Researcher: The target is a GST N-terminal domain-containing protein from Marispirochaeta, possibly just one domain of it. The site is mostly loops, with an exposed tryptophan and many acidic residues. The binder is a nanobody, numbered sequentially along its chain.

Target: MAKERERSWKIMFDYVDFQHREGSIKDRELKLFALSTCGFCKKAMAFLEENNLDYEYIFVDLIDSEVKNKIKADFEKRFEKKMLFPTLIVDDEEFLVGFIKFYWQKLAA

Starting binder: QLQLVESGGGLVQAGGSMRLSCAASRNIEFSLVGWHRQAPGKQRELVAKIRRSHTDYADSVKGRFTISRDNTKNTVYLQMNSLKVEDTAVYYCAAIERYTNEEYWGQGTQVTVSS

In silico complex, binder last:
């Protein structure tokens, strides 16, 4: 039961109504999961915008609880981790948890 | 509407090489683009996909096939080397648009690998 056999022709979180922040650097598909009241989440968004990175985001504390629970379940199933905030999904393949500039600055390289 | 047209298929000897092209009617730089194949009597399977600079391959073709993109021509390629009879199939190009998640398919091109 290899997870690679299930990694297929599909867009993760295609049921989420993401907000789009257009940036000129579109090298990676960036999906940010955040909380509207979270300071680190605001710092993460500021970083992405300062570096002209194109991204989508959603504030999971402001959406329907059924959708929020599905987001957390799907993340946990795919990455075998509980979702913490902020979490940035990169190309539906990798994730960064928490805003840690050292790791996030590689997105702008 | 996005249109995808495959070309480059045909007959090739085992061990040979072939390049497939998928021409898009408009920009697909930010789309998830993939090559799928369907052999007679089998389910269609993903062979290779490209999203920006990220590529991924089915285990059966790793090291032999390379997906690439030329954004100036709105074209995605599949370079197939060290071809095997088992690679015989109809090869389809598909794309999923960023943001809308709308899915588009070409009509396919036949690849036949003879021993």
């Amino acid at each position: 039961m290899a997870k690679e056999r299930e990694r297929s022709w599909k867009i993760m979180f295609d049921y989420v109504d993401f907000q789009h922040r257009e940036g000129s650097i579109k090298d990676r598909e960036l999906k940010l999961f955040a909380l509207s009241t979270c300071g680190f989440c605001k710092k993460a968004m500021a970083f992405l915008e300062e570096n002209n990175l194109d991204y989508e985001y959603i504030f999971v504390d402001l959406i329907d609880s059924e959708v929020k629970n599905k987001i957390k379940a799907d993340f946990e199933k795919r990455f075998e981790k509980k979702m913490l905030f902020p979490t940035l999904i990169v190309d539906d393949e990798e994730f960064l948890v928490g805003f840690i500039k050292f790791y996030w600055q590689k997105l702008a390289a | 509407q996005l249109q995808l047209v495959e070309s480059g298929g045909g007959l090739v000897q085992a061990g040979g090489s072939m390049r497939l092209s998928c021409a898009a009617s408009r920009n697909i730089e930010f789309s998830l683009v993939g090559w799928h194949r369907q052999a007679p009597g089998k389910q269609r399977e993903l062979v290779a996909k490209i999203r920006r600079s990220h590529t991924d391959y089915a285990d059966s073709v790793k090291g032999r096939f390379t997906i690439s993109r030329d954004n100036t021509k709105n074209t995605v390629y599949l370079q197939m080397n060290s071809l095997k009879v088992e690679d015989t199939a109809v090869y389809y190009c598909a794309a999923i648009e960023r943001y809308t998640n709308e899915e588009y398919w070409g009509q396919g091109t036949q690849v036949t690998v003879s021993s």

Modeller: Nothing here is measured; the structures and all effects on binding are predictions.

Researcher: Would V33M change how the starting design binds?

Modeller: Yes, it is predicted to bind more strongly and becomes the running best. Valine and methionine at this CDR1 position both only graze target Trp9. Binder Lys49 now packs against that tryptophan, so the benefit may be indirect.

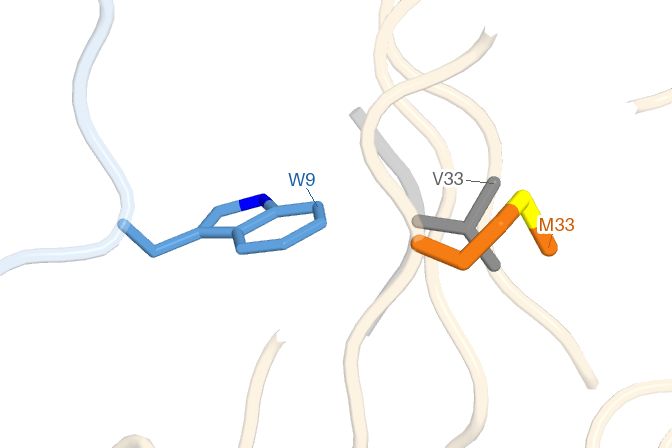
V33M beside target Trp9, with the old side chain gray, the new one orange and the target blue. The close-ups each come from a single predicted structure, whose polar contacts are dashed; the discussion ignores those that don't recur across predictions.

Researcher: Quick check on R98K: gain, loss, or wash?

Modeller: A predicted wash, so the running best stands. In CDR3, Arg98 hydrogen-bonds to the backbone of target Lys26 and Arg28 and salt-bridges target Asp54. Lysine pairs with target Glu29 and Glu56 instead, apparently an even trade.

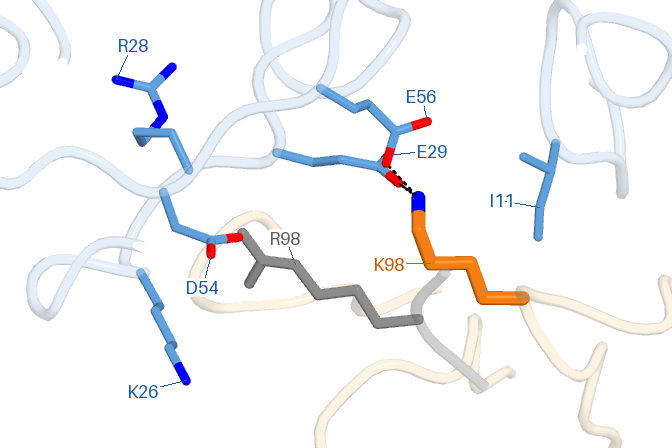
R98K with target Lys26, Arg28, Glu29, Asp54 and Glu56.

Researcher: Is S53R likely to gain or lose affinity?

Modeller: Likely to lose it. Ser53 in CDR2 has no stable contact at this stage. Arginine lies against target Arg28, and their positive charges probably repel.

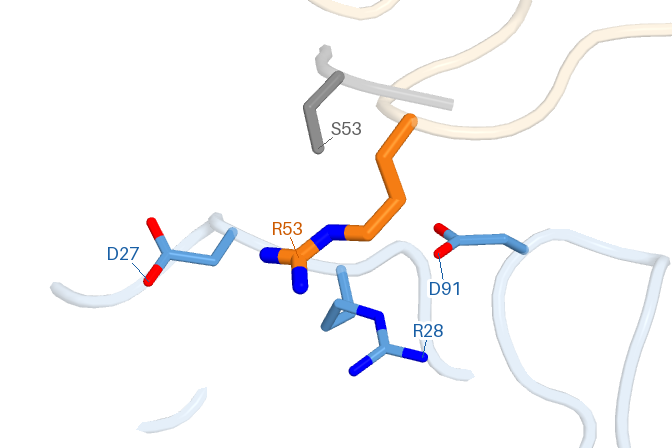
S53R with target Asp27, Arg28 and Asp91.

Researcher: Should G34M be considered a downgrade?

Modeller: Yes, a large predicted one. Gly34 in CDR1 just brushes target Trp9, and with methionine the binder cannot be placed reliably. There may be no room for that side chain.

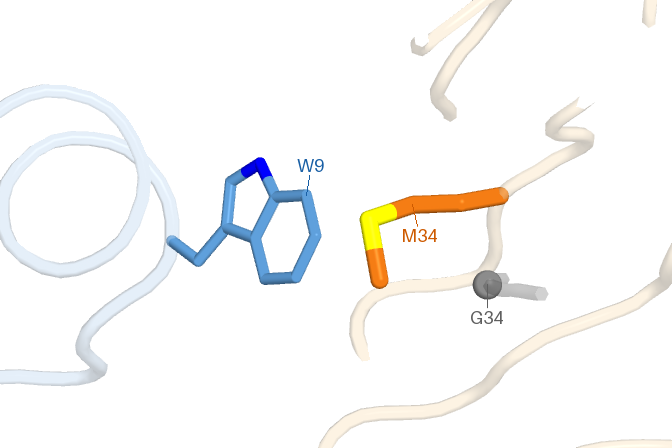
G34M beside target Trp9.

Researcher: Would R98E bind any differently from the running best?

Modeller: Yes, far more weakly in the prediction. Arginine's backbone hydrogen bonds and its salt bridge to target Asp54 disappear, and glutamate sits near target Glu29 and Glu56. Since lysine is tolerated, charge seems to be what matters.

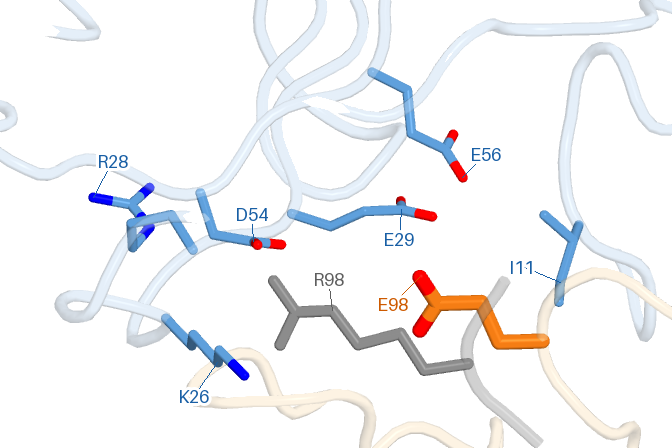
R98E with target Glu29, Asp54 and Glu56.

Researcher: A94V with Y99D: gain, loss, or wash?

Modeller: A large predicted loss. In CDR3, Ala94 rests on target Trp9, while Tyr99 meets target His20 and Glu56 and hydrogen-bonds to target Asp54. The variant has no dependable binding geometry. Crowding by valine or repulsion of aspartate could be responsible, but this step cannot separate them.

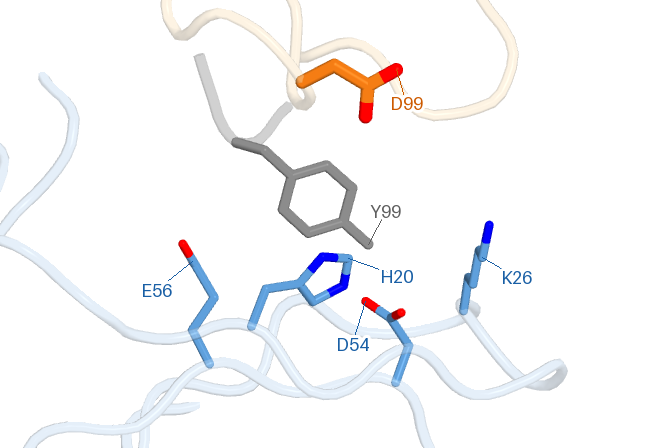
Y99D laid onto the earlier design's pose, with target His20, Asp54 and Glu56.

Researcher: Assess whether R98K with N101Y is likely to gain or lose affinity.

Modeller: Likely to gain, and both mutations join the running best. Lys98 again pairs with target Glu29 and Glu56. Nearby in CDR3, Asn101 touches target Ile11, whereas tyrosine also reaches target Asp14. Because R98K alone is neutral, the broader aromatic surface probably supplies the gain.

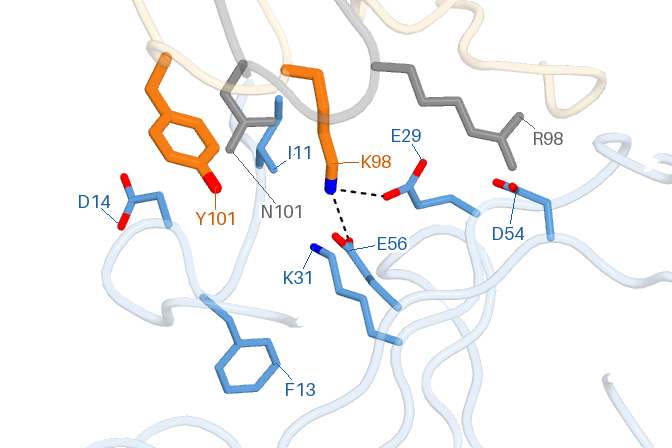
R98K and N101Y with target Ile11, Asp14, Glu29 and Glu56.

Researcher: Does R52N count as a downgrade?

Modeller: Yes, the computed drop is steep. Arg52 in CDR2 lies against target Arg28 and salt-bridges target Glu29 and Asp54. The short, neutral asparagine hydrogen-bonds to target Asp91 instead, apparently a poor substitute. Binder Ser53 also loses a backbone hydrogen bond that it makes with target Asp27 in the running best.

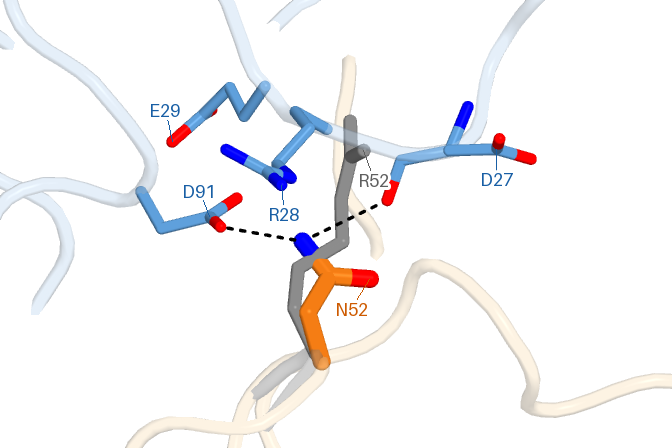
R52N, the old binder laid onto the new pose, with target Asp27, Arg28, Glu29 and Asp91.

Researcher: Would L32I alter binding?

Modeller: Yes, it is expected to be far weaker. Leu32 in CDR1 nestles against target Trp9, Lys10 and Ile11, and isoleucine yields no trustworthy complex. Both are hydrophobic, so branching nearer the backbone may spoil the fit.

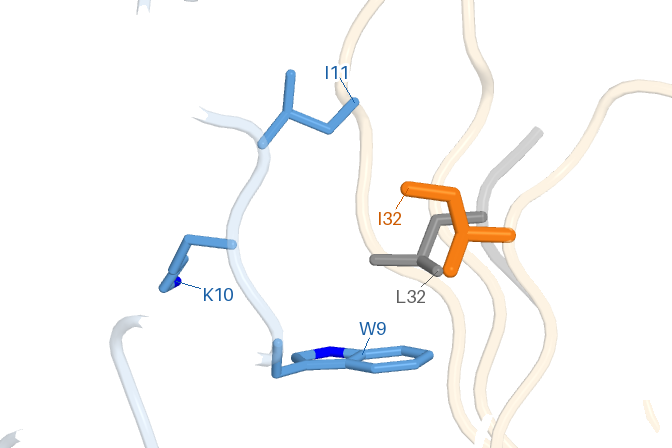
L32I with target Trp9, Lys10 and Ile11.

Researcher: Is R51Q a gain, a loss, or a wash?

Modeller: A predicted gain, and it is carried forward. Arg51 in CDR2 contacts target Ile11 and Glu29 and salt-bridges target Asp92, but sits near target Lys31. Glutamine only skims Ile11 and Glu29. Relieving repulsion from that lysine may outweigh the lost bridge.

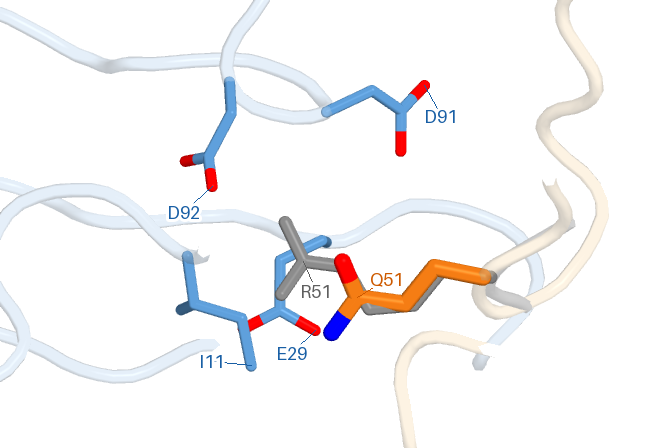
R51Q with target Ile11, Glu29, Asp91 and Asp92.

Researcher: Is affinity likely to rise or fall with E103W?

Modeller: Likely to fall sharply. Glu103 in CDR3 hydrogen-bonds to target Trp9, and the variant finds no convincing placement. Tryptophan is bulky and lacks glutamate's acceptor oxygens, and either could matter.

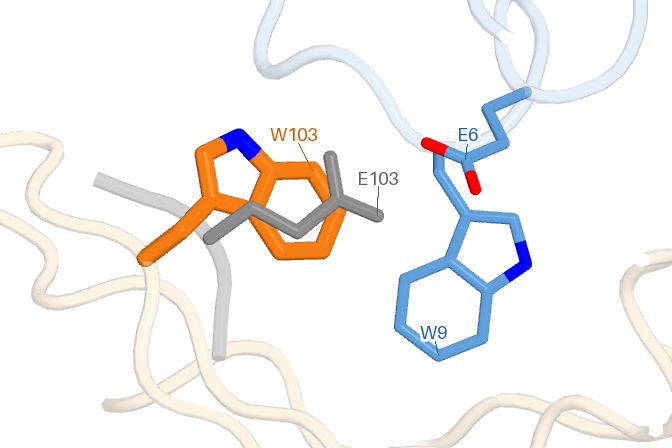
E103W with target Glu6 and Trp9.

Researcher: Should we consider S53H with H54N a downgrade?

Modeller: Yes, a large one as modelled. In CDR2, Ser53 shares a backbone hydrogen bond with target Asp27, which histidine hardly reaches. Binder His54 rests on target Asp91 and Glu93; asparagine stays against Glu93 and bonds to Asp91's backbone. Salt bridges from binder Lys49 to target Glu93 and binder Arg52 to target Glu29 also vanish. The loop may shift, but neither mutation can be singled out.

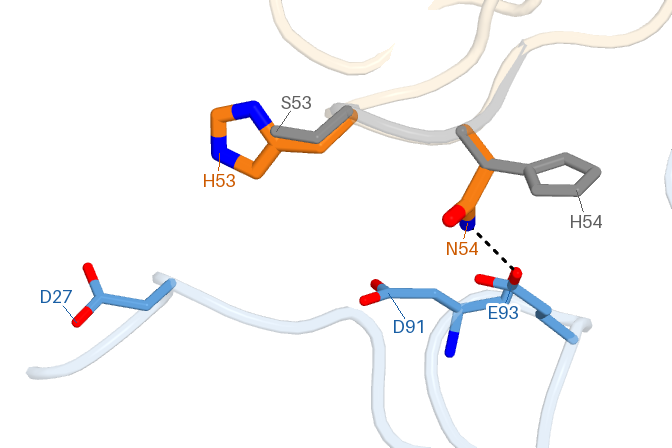
S53H and H54N, the old binder laid onto the new pose, with target Asp27, Asp91 and Glu93.

Researcher: Would E103I bind differently from the running best?

Modeller: Yes, predicted binding is far weaker. Isoleucine cannot accept the hydrogen bond from target Trp9, and the complex becomes uncertain. Two differently sized replacements faring alike suggests that this bond matters.

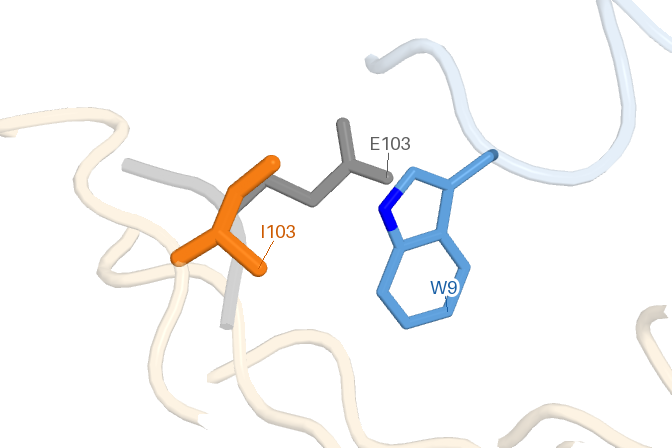
E103I beside target Trp9.

Researcher: Quick check on I96M: gain, loss, or wash?

Modeller: A predicted loss. Both side chains at this CDR3 position contact target Trp9, Lys10 and Ile11, so their own contacts do not explain it. Binder Lys49 and Glu103 lose their hold on Trp9, however, hinting that methionine disturbs the surrounding fit.

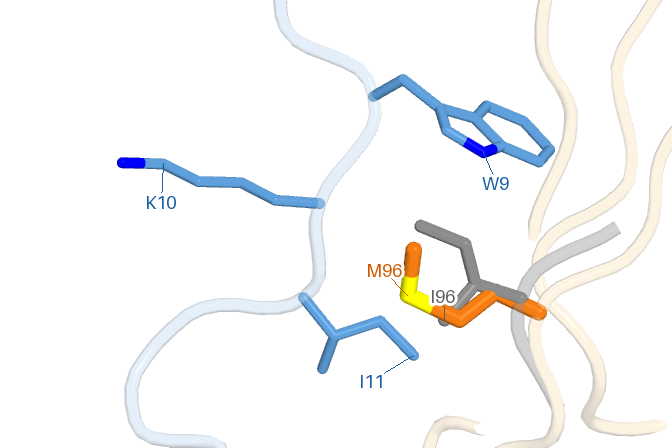
I96M with target Trp9, Lys10 and Ile11.

Researcher: Is F30H likely to gain or lose affinity?

Modeller: Likely to lose a great deal. Phe30 in CDR1 leans on target Lys26, while histidine makes no lasting contact. The larger, less polar ring probably suits lysine's hydrocarbon stem better.

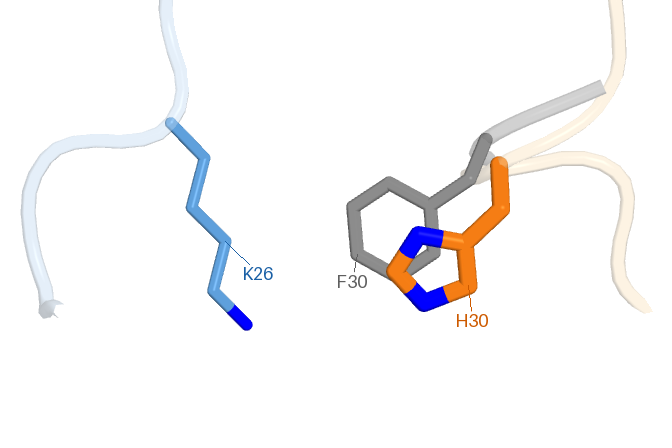
F30H beside target Lys26.

Researcher: Is K98E with E103D a downgrade?

Modeller: Yes, a severe predicted one, with no reliable bound arrangement. One mutation reverses the charge paired with target Glu29 and Glu56, and the other shortens the side chain bonded to target Trp9. The R98E step suggests that the reversal could suffice, leaving aspartate's effect unknown.

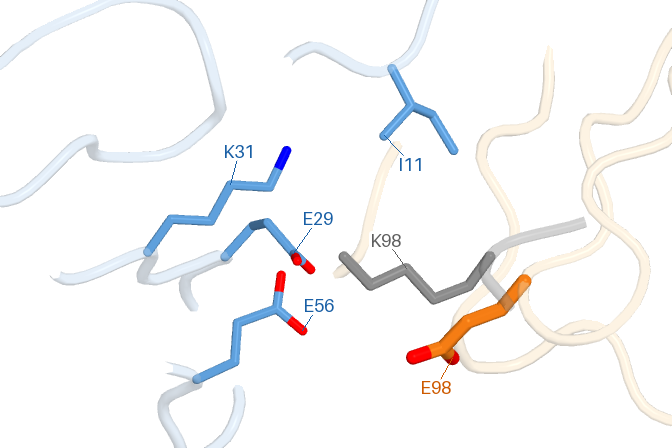
K98E laid onto the earlier design's pose, with target Glu29, Lys31 and Glu56.

Researcher: Would Y101S make any difference to binding?

Modeller: Yes, it is predicted to weaken it. Tyr101 covers target Ile11 and Asp14. Serine hydrogen-bonds to Asp14 but gives up Ile11, suggesting that the nonpolar packing is worth more.

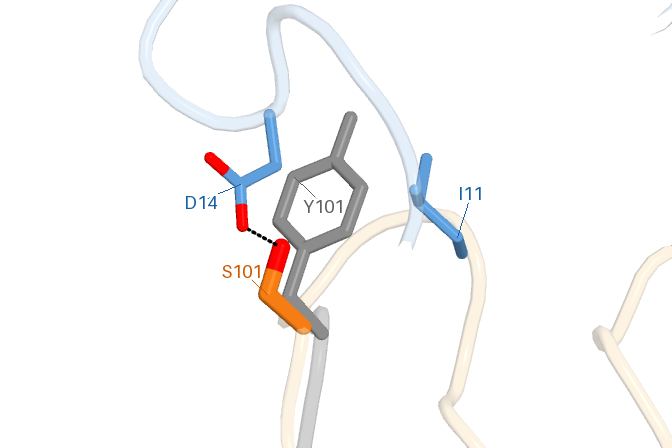
Y101S with target Ile11 and Asp14.

Researcher: Which design ranks best overall?

Modeller: The one carrying V33M, R51Q, R98K and N101Y. It is predicted to be far better than the start, with a confidently modelled interface.

Its sequence: QLQLVESGGGLVQAGGSMRLSCAASRNIEFSLMGWHRQAPGKQRELVAKIQRSHTDYADSVKGRFTISRDNTKNTVYLQMNSLKVEDTAVYYCAAIEKYTYEEYWGQGTQVTVSS

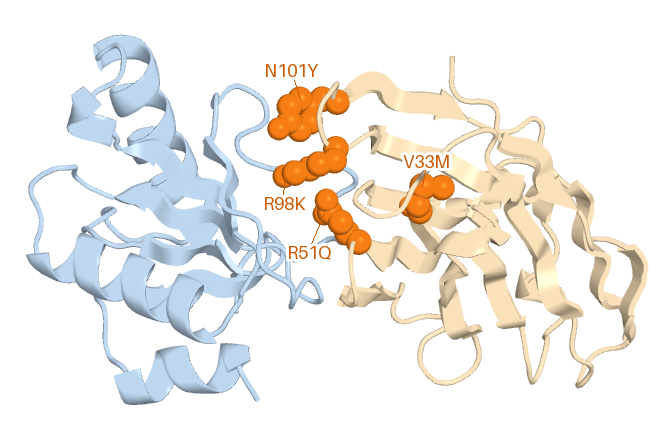
The final complex, target pale blue and binder pale orange, with side chains that differ from the start as orange spheres.

Researcher: What does this target want from a binder?

Modeller: The predictions favor a close fit around target Trp9 and Ile11. On the binder, that means leucine at 32, isoleucine at 96, tyrosine at 101 and a hydrogen-bonding glutamate at 103, with methionine at 33 and glycine at 34 alongside. Binder His36, Leu46, Lys49 and Ala94 also line the tryptophan, though none is varied alone.

They also favor positive side chains at binder positions 52 and 98, facing target Glu29, Asp54 and Glu56, but neutral glutamine at 51. Binder Phe30 on target Lys26 and binder Ser53 on target Asp27 hold the adjoining loop. They disfavor an acid at 98, arginine at 53, histidine at 30, bulk at 34, hydrophobic residues at 103, and even conservative reshaping at 32 or 96.